# Substitutions in a nanobody against a bacterial phosphohexomutase domain protein

The target is a bacterial alpha-D-phosphohexomutase C-terminal domain-containing protein.

Target sequence: MLNYSLFPSSGEINSKLDHPKAAIDRVFLAYEAAAENIDYTDGISMEFADWRFNLRSSNTEPVVRLNVESRGDEALMQEKITAILALLRG

Starting nanobody, numbered sequentially rather than by an antibody scheme: QVQLVESGGGMVQPGGSLRLSCAASGFTVGKHAMSWVRRAPGKGPEWVSTISPFSGITYYADSVKGRFTISRDNAKNTLYLQMNSLKPEDTALYYCARVRGTPGGGLRPVHWGQGTQVTVSS

The predicted pose of the binder on its target:
Amino acid sequence: MLNYSLFPSSGEINSKLDHPKAAIDRVFLAYEAAAENIDYTDGISMEFADWRFNLRSSNTEPVVRLNVESRGDEALMQEKITAILALLRG
Amino acid sequence: QVQLVESGGGMVQPGGSLRLSCAASGFTVGKHAMSWVRRAPGKGPEWVSTISPFSGITYYADSVKGRFTISRDNAKNTLYLQMNSLKPEDTALYYCARVRGTPGGGLRPVHWGQGTQVTVSS
């Protein structure tokens, strides 16, 4: 029995965007100040007290990939998914 | 420790050019929004130009559009401001700033240097 219910995860959400890097700018600037940790190893990963996200772009297609996870809080995860997707589509 | 050191200022005649540099340490210039801000004698700070973090999109105040160009060299961790067709009203102390996004969508300076003086006069 895995503990997936303790760490709800969106899985990979793909967005086809006209300007992927500008969309990433918007998300980065919205969350940079609140992040407890930012990692650049695989796109951009930001960690917060009860949730995290990873955001990366494709080298060959105008696609941005989003993954959101929370610490046992499905509603928080869904809230952040909605907010980040809105910023990406800007 | 974050440090920003501006250089390249000086005295120049109207119509002249200068290139300002901002050497950064303690953070990576290309991963943050960076701005130039100036303060003329007796006046408050005036935003001049910004370059966005990852896309590198550039923005300019109306008073400098077409004359000034912001750029960066990520390998040297340095921000630049190329200033052409300089006017006496460009006389100011020029600051390089690391800026951070706010929840309201604006940008606020979080670190800045000592500034470099630009004086445009006959």

All complexes described here are computed models, and every binding outcome is a prediction drawn from them, not a measurement.

## Round 1: L107N

Against the target, the L107N variant is predicted to perform far worse than the starting design, which serves as the reference. Binder L107, in CDR3, makes only light contact with target L29, yet with asparagine there the nanobody cannot be placed reliably. A polar amide may be a poor partner for this hydrophobic helix residue. L107 is retained.

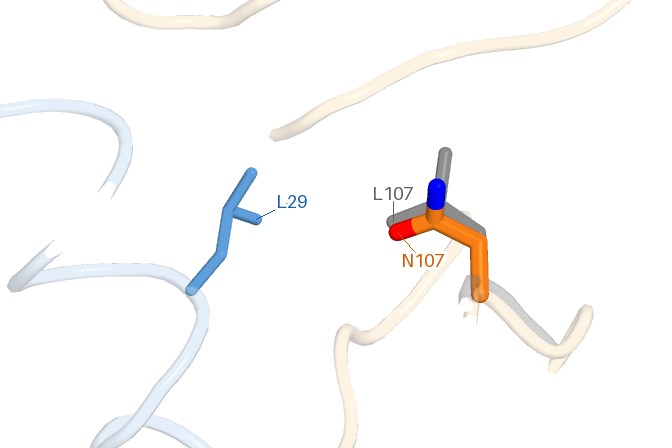
L107N overlaid on the reference pose, with the old side chain in gray, the new one in orange and target L29 in blue. Only one of the repeated predictions is pictured each time, with dashes for its possible hydrogen bonds; only those that persist from model to model count as bonds in the text.

## Round 2: K31N

From the models, it seems that the K31N variant binds the target far more strongly than the reference. This CDR1 position rests against target Y40 both before and after the substitution, so the contacts alone do not explain the gain. A shorter, neutral side chain may suit the tyrosine ring better than a flexible, charged lysine. The K31N variant becomes the reference.

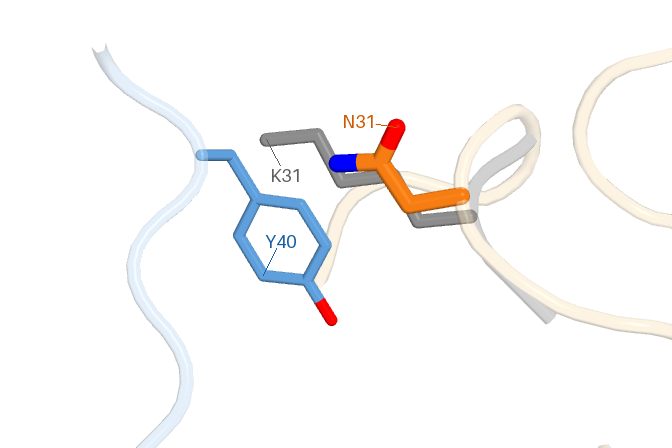
K31N beside target Y40.

## Round 3: P53R/I57W/P103H

The P53R/I57W/P103H variant is predicted to engage the target far less strongly than the reference does. In the reference CDR2, P53 sits against target D25, F28 and L29, and I57 grazes target A22, while P103 in CDR3 has no consistent partner. The variant has no dependable binding geometry. Bulky arginine and tryptophan could crowd CDR2 off the target helix, although the substitutions cannot be judged separately. None is carried forward.

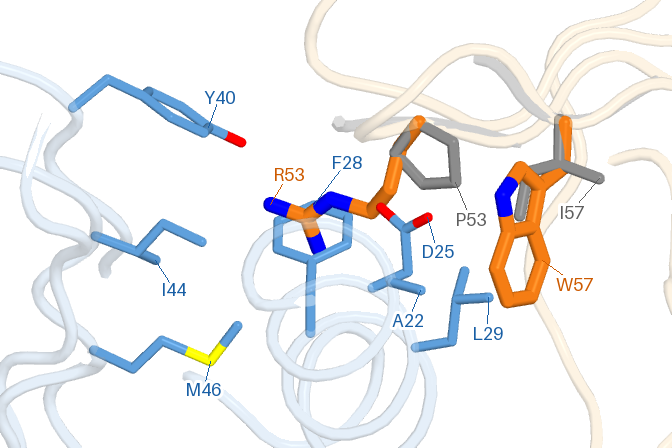
P53R and I57W overlaid on the reference pose, with target A22, D25, F28, L29, Y40, I44 and M46.

## Round 4: P53G

Were the binder to take on P53G, the expected result would be a large loss of binding. Glycine removes the ring that lies against target D25, F28 and L29, and the modelled complex becomes uncertain. Proline probably supplies both a compact nonpolar surface and a restraint on the CDR2 backbone, and glycine offers neither. P53 stays.

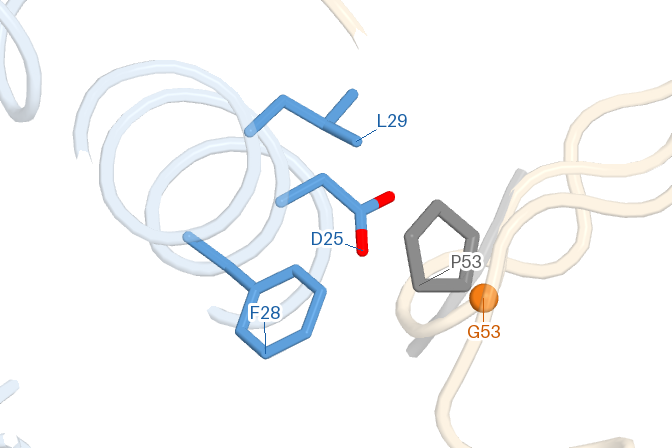
P53G overlaid on the reference pose, with target D25, F28 and L29.

## Round 5: S52L

The S52L variant performs better against the target than the reference in the predictions. In CDR2, S52 forms a hydrogen bond with target D25, whereas leucine simply leans against that residue. Neighbouring P53 also loses its close contact with target L29. These changes do not obviously account for a gain, but the serine hydrogen bond may be dispensable because binder F54 and S55 also bond to D25. S52L joins K31N in the reference.

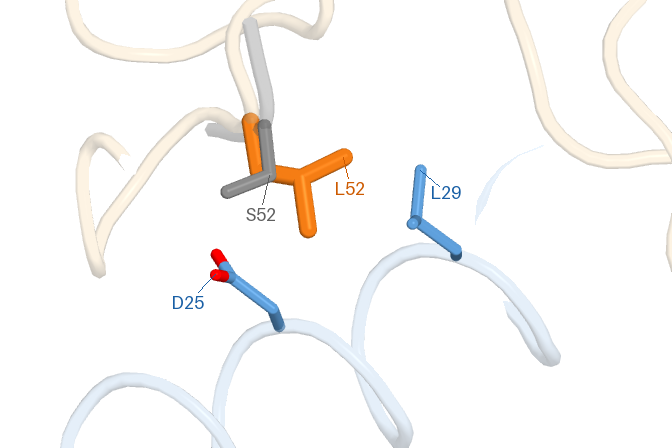
S52L with target D25 and L29.

## Round 6: N31D/S55T/R98K

As modelled, the N31D/S55T/R98K variant appears to bind far less strongly than the reference. Before the change, binder N31 contacts target Y40, and R98 in CDR3 just reaches target E32. S55 in CDR2 fits against target K21 and A22 and hydrogen bonds to D25 through both backbone and side chain. The variant cannot be positioned with confidence, and this round does not distinguish among the new charge at 31, the branching at 55 and the altered basic group at 98. The reference is unchanged.

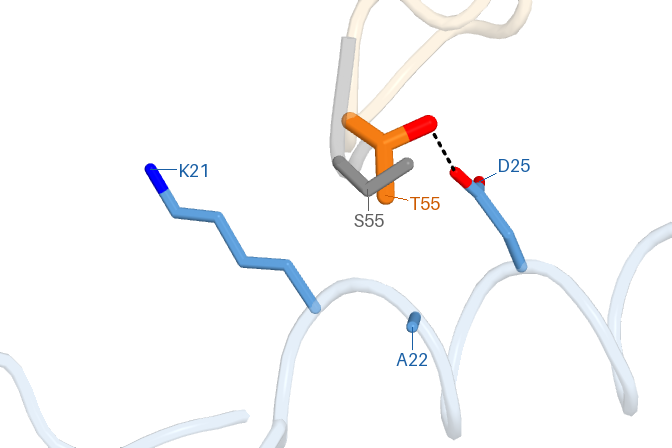
S55T with target K21, A22 and D25.

## Round 7: S55T

With S55T alone, the binder is predicted to engage the target far less strongly than the reference does. Threonine keeps the hydroxyl that serine offers to target D25, but no well-defined complex emerges. Its extra methyl group may be awkward beside target K21 and A22, or may alter the loop's preferred shape. S55T could thus be enough to explain round 6, leaving the effects of N31D and R98K unknown. Serine is kept.

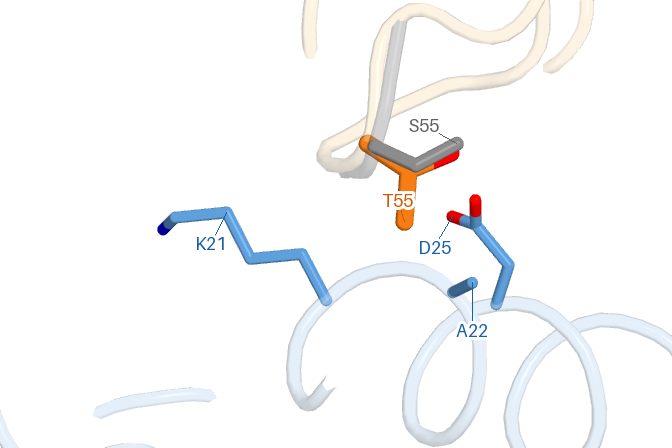
S55T overlaid on the reference pose, with target K21, A22 and D25.

## Round 8: V99L/R100Q/T102L

Were the binder to adopt V99L/R100Q/T102L, all in CDR3, the computed result would be an improvement in binding. Position 99 remains in marginal contact with target E32. Q100 lies against target E32 and A33 as arginine did, but without the salt bridge to E32. L102 brushes target L29 and A30, where threonine had no lasting contact.

Elsewhere, binder G101 gains a backbone hydrogen bond to E32 and P53 regains L29, while L52 and F54 ease away from D25, although the F54 backbone bond persists. The new hydrogen bond and added nonpolar contact may outweigh the lost salt bridge, but no single substitution can be credited. All three enter the reference.

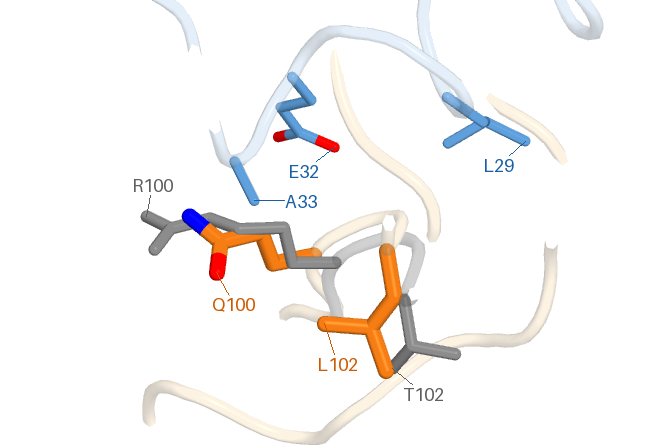
R100Q and T102L with target L29, E32 and A33.

## Round 9: F54L

Against the target, the F54L variant is predicted to perform on par with the reference. F54, in CDR2, spans a hydrophobic patch formed by target I24, F28, Y40 and I44. Leucine instead contacts K21 and I24, and preserves the backbone hydrogen bond to D25. The aromatic ring therefore seems replaceable, perhaps because a sizeable nonpolar side chain and the backbone bond remain. With no clear gain, F54 is retained.

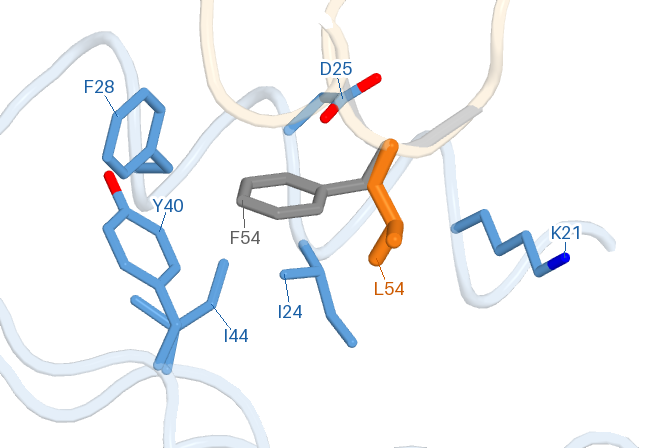
F54L with target K21, I24, D25, F28, Y40 and I44.

## Round 10: S55T with the revised CDR3

In this background, the models suggest that the S55T variant binds far less strongly than the reference. Here the complex is defined well enough to inspect: T55 keeps serine's contacts with target K21 and A22 and its hydrogen bonds to D25, and also presses against D25. Binder F54 gains contact with D25 and loses target Y40. The methyl group may disturb the seating of CDR2, so preserved hydrogen bonds do not ensure preserved predicted affinity. S55 stays.

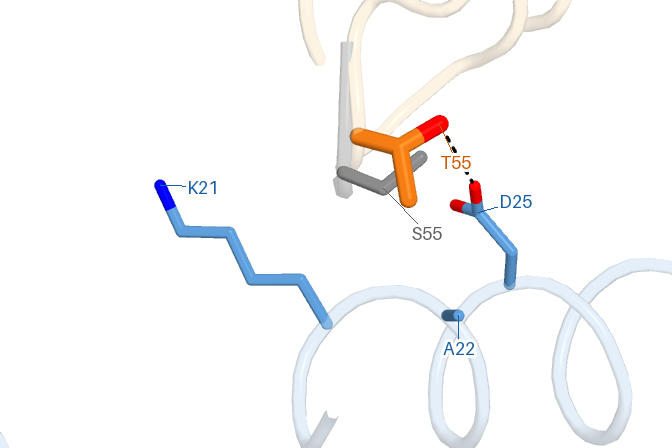
S55T alongside target K21, A22 and D25.

## Round 11: N31K/L99T/P103A

The N31K/L99T/P103A variant is expected to engage the target less strongly than the reference does. Each position keeps its target partner: K31 rests on Y40, while T99 and A103 lightly meet E32 and A30, respectively. Binder L52 and F54 close in on D25, and P53 loses its packing with L29. The return of lysine is a plausible cause given round 2, but the CDR3 substitutions may contribute. None is adopted.

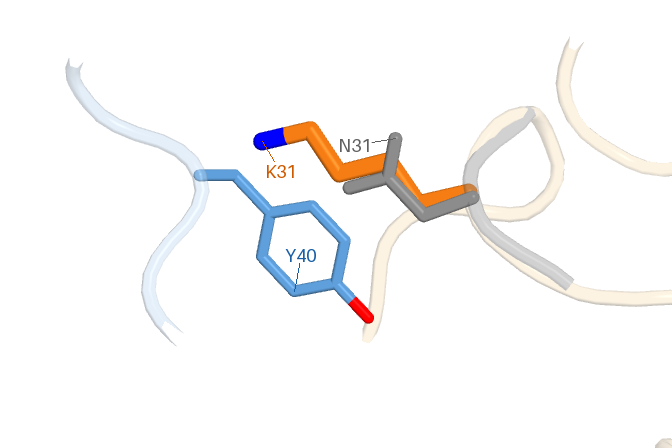
N31K beside target Y40.

## Round 12: L52V/S55T/G104R

Introducing L52V/S55T/G104R would bring a large predicted loss of binding. Binder L52 skims target D25 and L29, whereas valine reaches only D25, and CDR3 position 104 has no stable contact as either glycine or arginine. T55 repeats the pattern of round 10, pressing on D25 while binder F54 trades Y40 for D25. S55T is the likeliest cause, so little can be concluded about L52V or G104R. The reference stands.

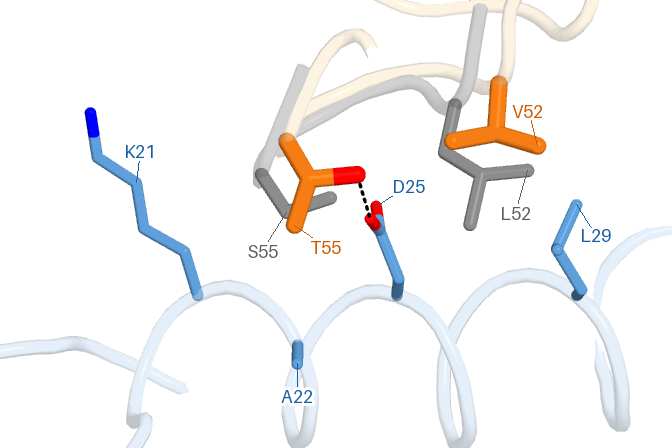
S55T and L52V with target K21, A22, D25 and L29.

## Round 13: P53E

The computed performance of the P53E variant against the target is far worse than that of the reference. Once glutamate replaces the proline seated on target D25, F28 and L29, the nanobody has no reliable placement. The carboxylate would probably be repelled by D25 and poorly hydrated beside F28 and L29, and the loop also loses proline's rigidity. The substitution is not kept.

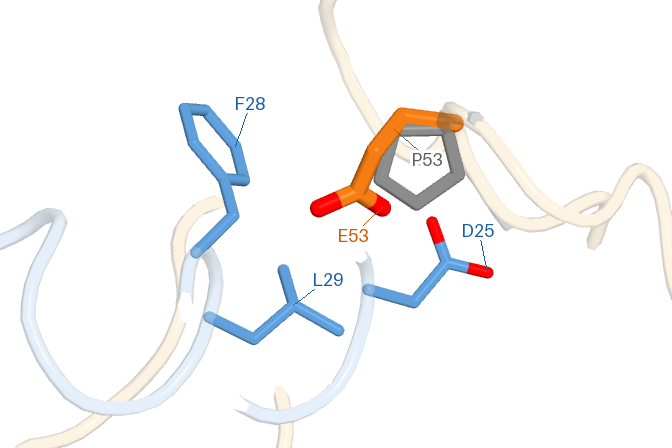
P53E overlaid on the reference pose, with target D25, F28 and L29.

## Round 14: P53A

It seems from the prediction that the P53A variant binds less strongly than the reference. Alanine retains only a glancing contact with target D25 and gives up F28 and L29, while binder L52 and F54 settle against D25. The penalty is milder than with glycine or glutamate, consistent with a small nonpolar side chain filling part of proline's role. P53 remains.

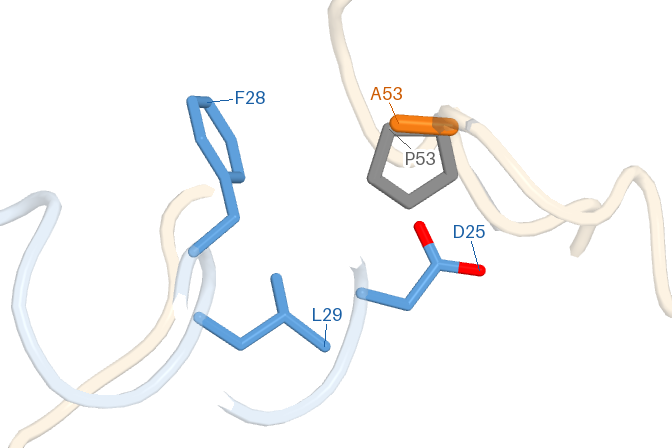
P53A with target D25, F28 and L29.

## Round 15: N31H

The N31H variant is modelled to engage the target about as strongly as the reference does. Histidine lies against target Y40, just as asparagine and lysine do. Like asparagine, it is polar, shorter than lysine and mostly uncharged at neutral pH, which may be what this position favors. N31 is retained.

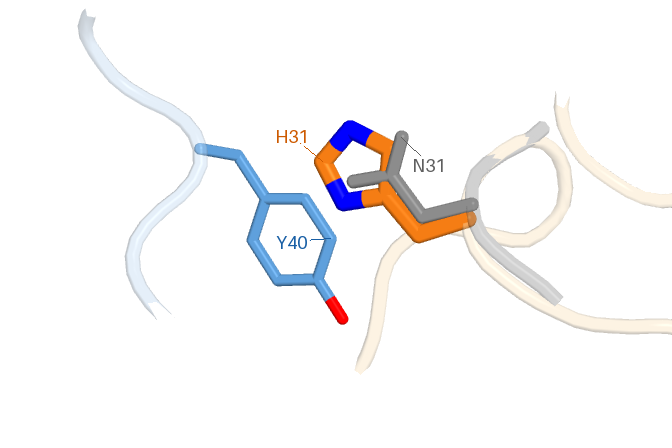
N31H beside target Y40.

## Round 16: L52D

Were the binder to take on L52D, the predicted result would be a large loss of binding. Leucine's light contacts with target D25 and L29 disappear, aspartate finds no steady partner, and the nanobody shifts on the target. Repulsion from D25 is a reasonable explanation, since neutral serine and leucine are both accommodated beside it. L52 is kept.

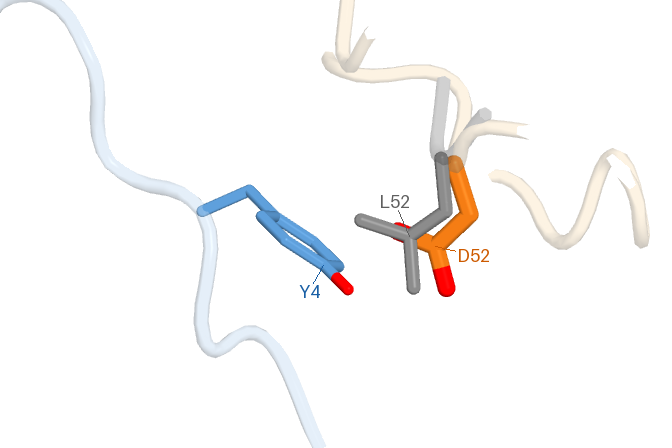
L52D with the reference binder overlaid on the variant's pose, showing target Y4.

## The best design and what the target favors

The best design of the series carries K31N/S52L/V99L/R100Q/T102L. It is predicted to bind far better than the starting nanobody, and its interface is modelled with confidence.

Final sequence: QVQLVESGGGMVQPGGSLRLSCAASGFTVGNHAMSWVRRAPGKGPEWVSTILPFSGITYYADSVKGRFTISRDNAKNTLYLQMNSLKPEDTALYYCARLQGLPGGGLRPVHWGQGTQVTVSS

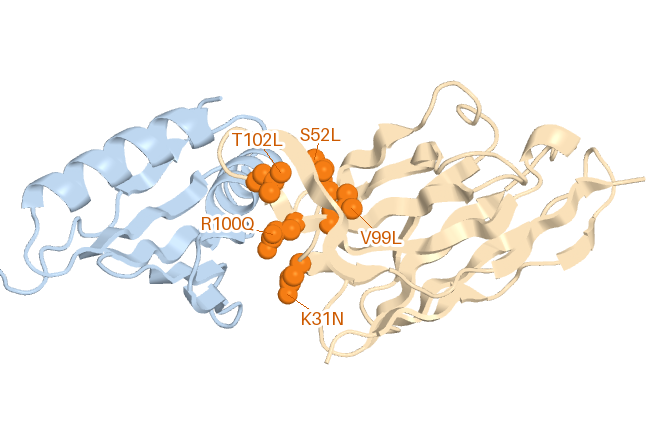
The final complex, with the target in pale blue, the binder in pale orange and side chains that differ from the start as orange spheres.

The predictions favor a binder whose CDR2 fits closely around target D25 and the adjacent hydrophobic surface. That means proline at 53 against F28 and L29, phenylalanine or leucine at 54 against I24 with a backbone hydrogen bond to D25, and a small, unbranched serine at 55 that also bonds to D25. Leucine is preferred to serine at 52. In CDR1, asparagine or histidine at 31 suits target Y40, while H32, which was not varied, hydrogen bonds to target E32.

In CDR3, the predictions favor L99, Q100 and L102 as a set, with Q100 against target E32 and A33 and the G101 backbone bonded to E32, and they do not require a salt bridge from position 100. Leucine at 107 provides a hydrophobic partner for target L29. They disfavor acidic side chains at binder positions 52 and 53, loss of the proline at 53, threonine at 55, lysine at 31 and asparagine at 107.